Side-chain replacements in a minibinder against a bacterial DUF4157 domain-containing protein

Target sequence: MISSEQLERLLPLACEWAEQQEKFILENGVPLDREYKNFASSIGVQDIGRVRLLKVDEIPAPKNPQLKSAAEVLGLIGKYTLAITYRHGIYVRADHWYDKKLVVHELCHTMQYERLGGIQPFLEQYLSECLSEGYTNSKLEQEAVIMERLISKHF

Starting minibinder, 91 residues: SEQKIRYGLIYFGQQILDHEELSPEEIAARLVKNYPEEFEGVDEEQLAKLTPLMRRFIDDGPPNLVVTATKMFAAFMKGEGLEEVEKYAKQ

The site was mostly helical. One target stretch offered the nonpolar I146, M147, L150 and I151 among the polar K139, Q142, E143, R149, K153 and H154, with R115 and Q125 nearby and S41 to G44 forming a second patch. The binder met this surface mainly with helix 1, the end of helix 3 and the start of helix 4. All structures and effects described here were computed, and none was confirmed by experiment. Each variant was compared with the current lead, initially the starting design.

L65M, at the start of binder helix 4, was predicted to leave binding about the same. Leucine had rested against target L150 and made a backbone hydrogen bond to target S42. Methionine kept the nonpolar contact but lost that bond, while the backbone of binder D59 gained one to target H154, possibly in compensation. Leucine was retained.

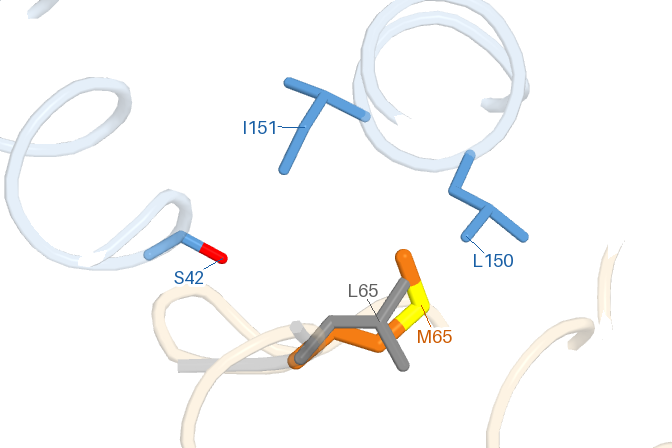
L65M beside target S42, L150 and I151, with the old side chain in gray, the new one in orange and target residues in blue. These views use one predicted model apiece and draw its polar contacts as dashes; the text follows the consensus of the predictions, so the two can differ.

E84A, in helix 5, was predicted to improve binding. Neither residue made lasting contact with the target, so the interface offered no explanation, although alanine's preference for helices may have helped the binder's own fold. This variant became the current lead.

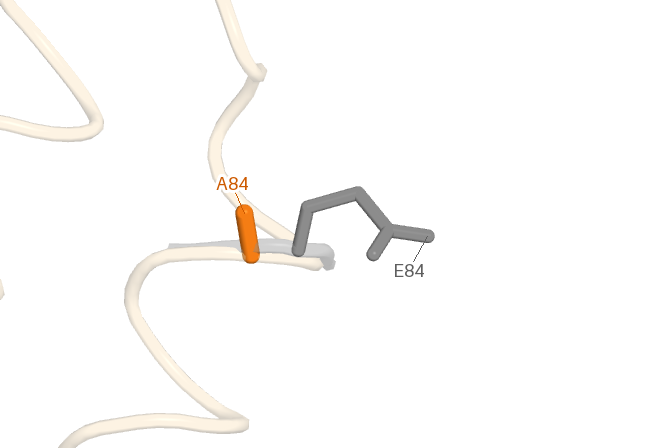
E84A, with no target residue near enough to be drawn.

V67Y, in helix 4, was predicted to bind much more weakly and was discarded. Valine had lain against target S42, and their backbones had shared a hydrogen bond. Tyrosine still touched S42, but that bond disappeared, as did those from binder N64 to target S41 and from binder L65 to S42. The bulky ring probably kept this segment from the close approach that backbone bonding requires.

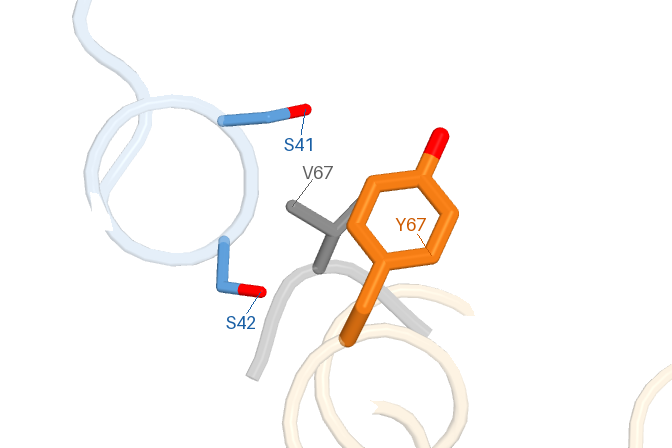
V67Y near target S41 and S42, with the old binder laid onto the new pose.

L65M, tried again with A84 present, was predicted to bind worse. The leucine's backbone bond to target S42 was again lost, and methionine only grazed target L150 and H154. This time binder N64 and V66 also lost their hydrogen bonds to target S41 and S42, which may explain why a previously neutral replacement now carried a cost. Leucine stayed.

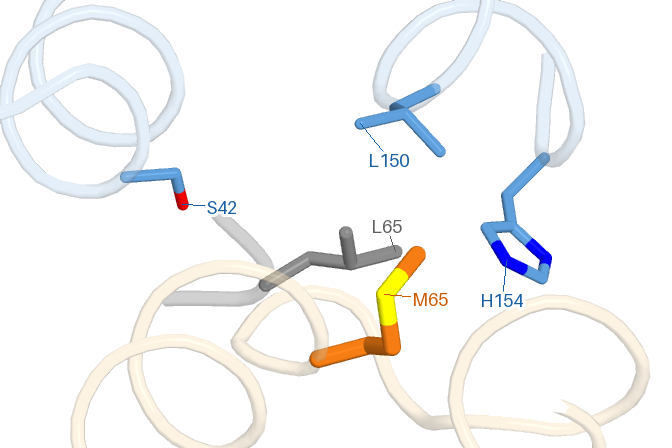
L65M in the A84 background, with target S42, L150 and H154.

For D18A/I58L, in helices 1 and 3, the predicted effect was strongly negative. Aspartate had formed a salt bridge with target R149, while isoleucine had packed against target L150 and K153 and bonded to H154 through its backbone. The variant could not be placed reliably on the target and was dropped. Either the lost charge pair or the altered branching at position 58 could have been responsible.

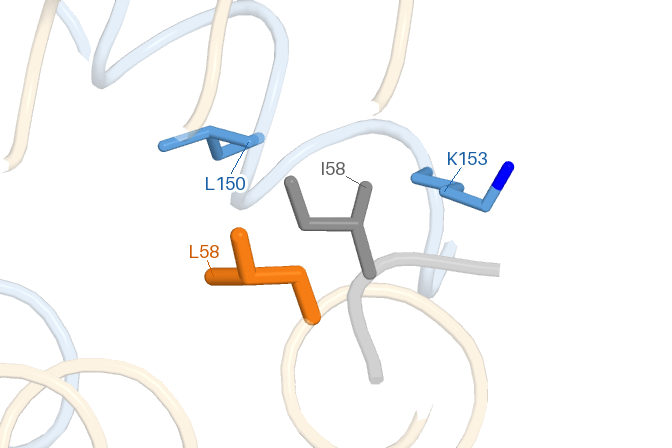
I58L with target L150 and K153.

G8A/G13I, both in helix 1, was predicted to bind more tightly. Position 8 had no persistent target contact before or after. G13 had scarcely reached target I146, whereas isoleucine packed against both I146 and L150; binder L65 also gained contact with L150, and V66 with target I43. Covering this nonpolar surface was a plausible source of the gain, but removing flexible glycines may also have steadied the helix. Both replacements were carried forward.

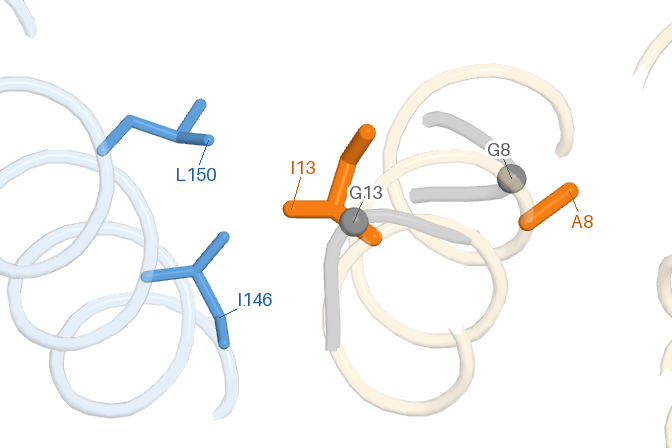
G13I and G8A, with target I146 and L150.

Y7N/R56E, in helices 1 and 3, was predicted to boost binding, and the pair entered the current lead. Asparagine lay against target K139 as tyrosine had, and binder I10 now reached that lysine too. Position 56 stayed clear of the target. A smaller residue at 7 may have let the helix settle closer, or the charge reversal may have suited a site rich in basic residues; the contributions were not separated.

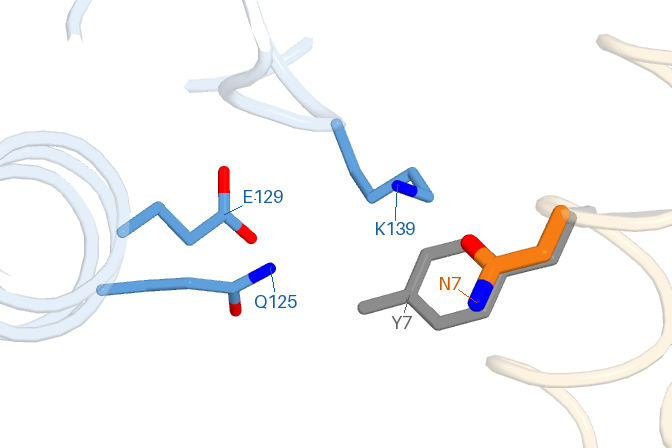
Y7N with target Q125, E129 and K139.

N7H, in helix 1, made no appreciable difference to predicted binding. Histidine rested against target K139 just as asparagine did, suggesting that either polar side chain could serve beside the lysine. Asparagine was kept.

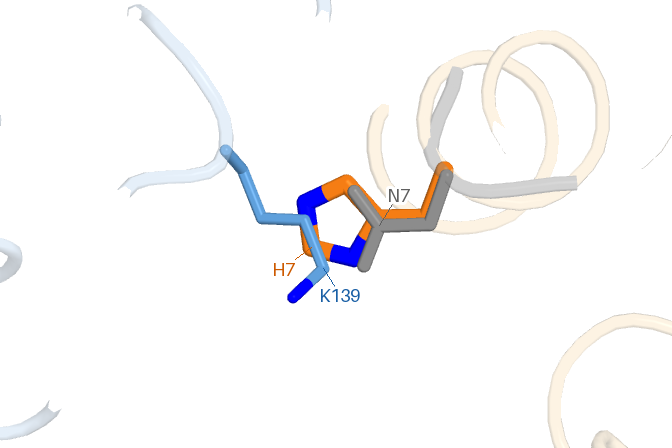
N7H beside target K139.

With I13L, also in helix 1, predicted binding was essentially unchanged. Leucine kept contact with target I146 but not L150, and binder L17 took up contact with I146 as I10 gave it up. The nonpolar packing seemed to have been redistributed along the helix. Isoleucine remained.

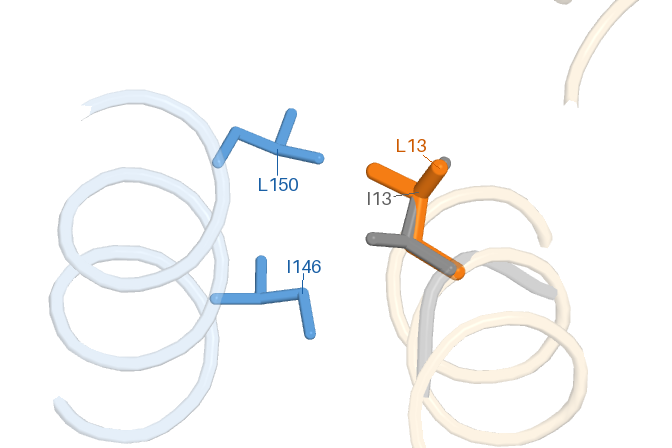
I13L with target I146 and L150.

G61E, in the loop after helix 3, had a neutral predicted effect and was not adopted. Glycine had only brushed target H154, whereas glutamate packed against it and formed a hydrogen bond. Binder V66 gained a bond between its backbone and that of target S42, but binder D59 lost its salt bridge to target K153, so gains and loss may have cancelled.

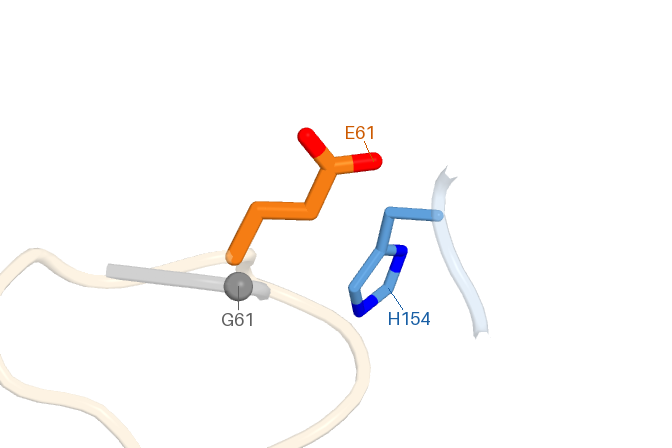
G61E beside target H154.

I13M/V67R, in helices 1 and 4, was predicted to bind about as well as the current lead, which stood. Methionine covered target I146 and L150 as isoleucine had, although binder I10 lost contact with I146. Arginine gave up valine's packing on target S42 and I43, but preserved the backbone bond with S42 and added a hydrogen bond to the backbone of target S41. Length alone therefore seemed no obstacle at position 67, where a flexible chain could perhaps bend aside as tyrosine could not.

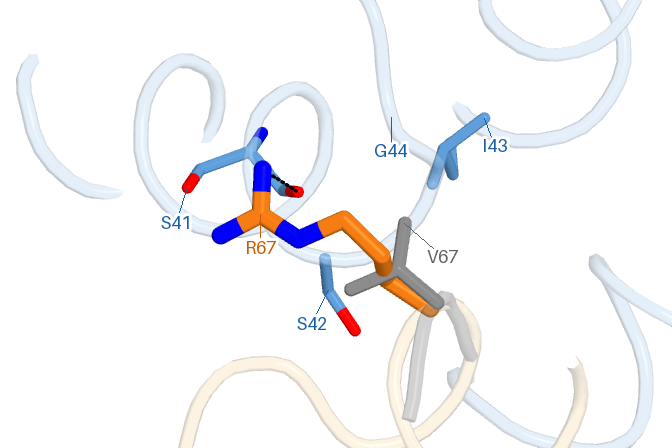
V67R with target S41, S42, I43 and G44.

L17Y, in helix 1, was predicted neither to improve nor to impair binding. Leucine had packed against target R149 and L150; tyrosine instead lay against target K153 and made a hydrogen bond to R149 involving the backbone. Binder E20 meanwhile lost its salt bridge to K153. One set of interactions had apparently been traded for another of similar value, and leucine was kept.

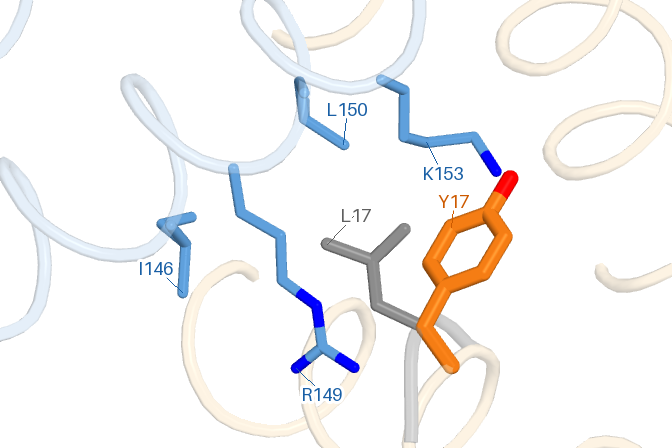
L17Y among target I146, R149, L150 and K153.

L9P/I10F, in helix 1, was predicted to diminish binding sharply and was set aside. L9 had been marginal to target I146, but I10 had nestled among target K139, Q142, E143 and I146. No dependable bound arrangement emerged for the variant. Proline, which lacks a backbone amide hydrogen, could have disrupted the helix, and phenylalanine could have overfilled the space occupied by isoleucine.

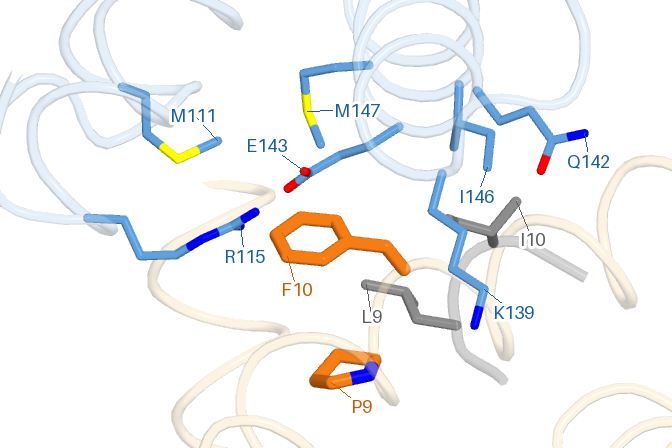
I10F and L9P, with target residues including K139, Q142, E143 and I146.

V66F/V67Q, in helix 4, was predicted to bind far worse. V66 had sat among target S42, I43, M147, L150 and I151, bridging the two patches, whereas phenylalanine touched only E143 and M147. Glutamine at 67 lay against target G44 instead of S42 and I43. Both positions lost their backbone bonds to S42, and binder N64 lost its bond to target S41. An oversized ring at 66 may have displaced the segment, though glutamine could have shared the blame. Both valines stayed.

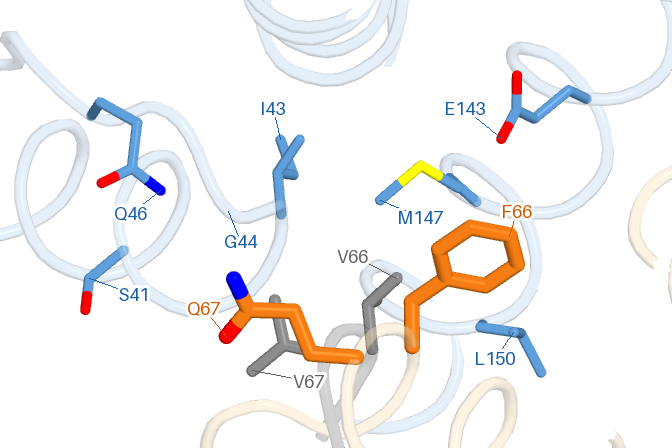
V66F and V67Q, with target residues including S41, I43, G44, E143, M147 and L150.

Q3V/L17A, in helix 1, was predicted to impair binding severely and was not kept. Q3 had only skirted target Q125 and K139, and valine made no stable contact. Alanine at 17 hardly reached target R149 and no longer covered L150, while binder I10 lost contact with target K139 and I146. Since tyrosine had been tolerated at 17, loss of bulk there seemed the likelier cause, although it was not tested alone.

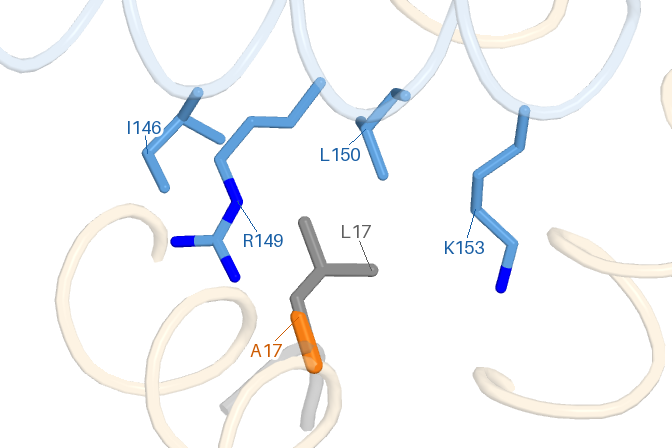
L17A with target I146, R149, L150 and K153.

The predicted effect of I10P/I58G, in helices 1 and 3, was large and negative. Proline kept contact with target E143 and I146 but not K139 or Q142. Glycine preserved the backbone bond to target H154 but lost the packing against L150 and K153. New contacts, including a salt bridge from binder E38 to target K139, evidently did not compensate. Both replacements removed nonpolar bulk and could have destabilized their helices, and neither was adopted.

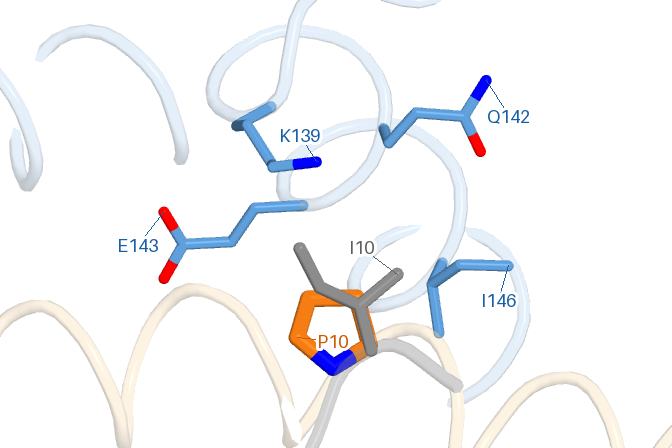
I10P with target K139, Q142, E143 and I146.

T70K, in helix 4, left predicted binding much as it was and was not carried forward. Threonine had made only glancing contact with target M147. Lysine packed against it and formed a salt bridge with target E143, but also came close to target R115, whose like charge may have offset the benefit.

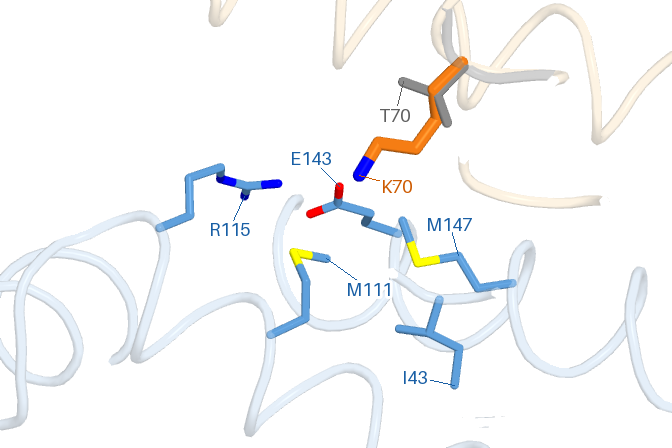
T70K with target I43, M111, R115, E143 and M147.

The best design overall combined Y7N/G8A/G13I/R56E/E84A. It had a confidently modelled interface and was predicted to bind far more tightly than the starting design.

Final sequence: SEQKIRNALIYFIQQILDHEELSPEEIAARLVKNYPEEFEGVDEEQLAKLTPLMREFIDDGPPNLVVTATKMFAAFMKGEGLEAVEKYAKQ

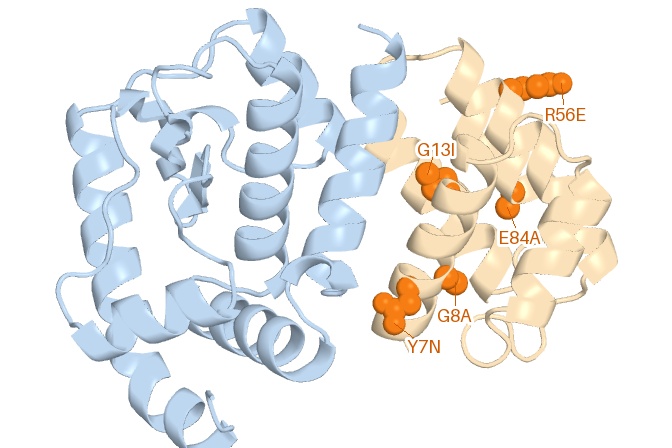
The final complex, with the target in pale blue, the binder in pale orange and side chains that differ from the start as orange spheres.

Taken together, the predictions favored nonpolar coverage of target I146, M147, L150 and I151 by binder positions 10, 13, 17, 58, 65 and 66. Isoleucine, leucine or methionine served at 13, and leucine or tyrosine at 17. Isoleucine at 10 and 58 and valine at 66 were the safest choices, although their alternatives were tested only in paired replacements. The favored designs also kept binder residues 64 to 67 hydrogen bonded to target S41 and S42, with leucine at 65 and valine at 67, where arginine was tolerated. At the rim they placed acidic residues at 18, 20 and 59 against target R149 and K153, and a modest polar residue at 7 beside target K139; extra polar contacts from 61 or 70 brought no net gain. The predictions argued against tyrosine at 67 and methionine at 65 and, with less certain attribution, against proline in helix 1, phenylalanine at 10 or 66, loss of the acid at 18, and very small residues at 17 or 58.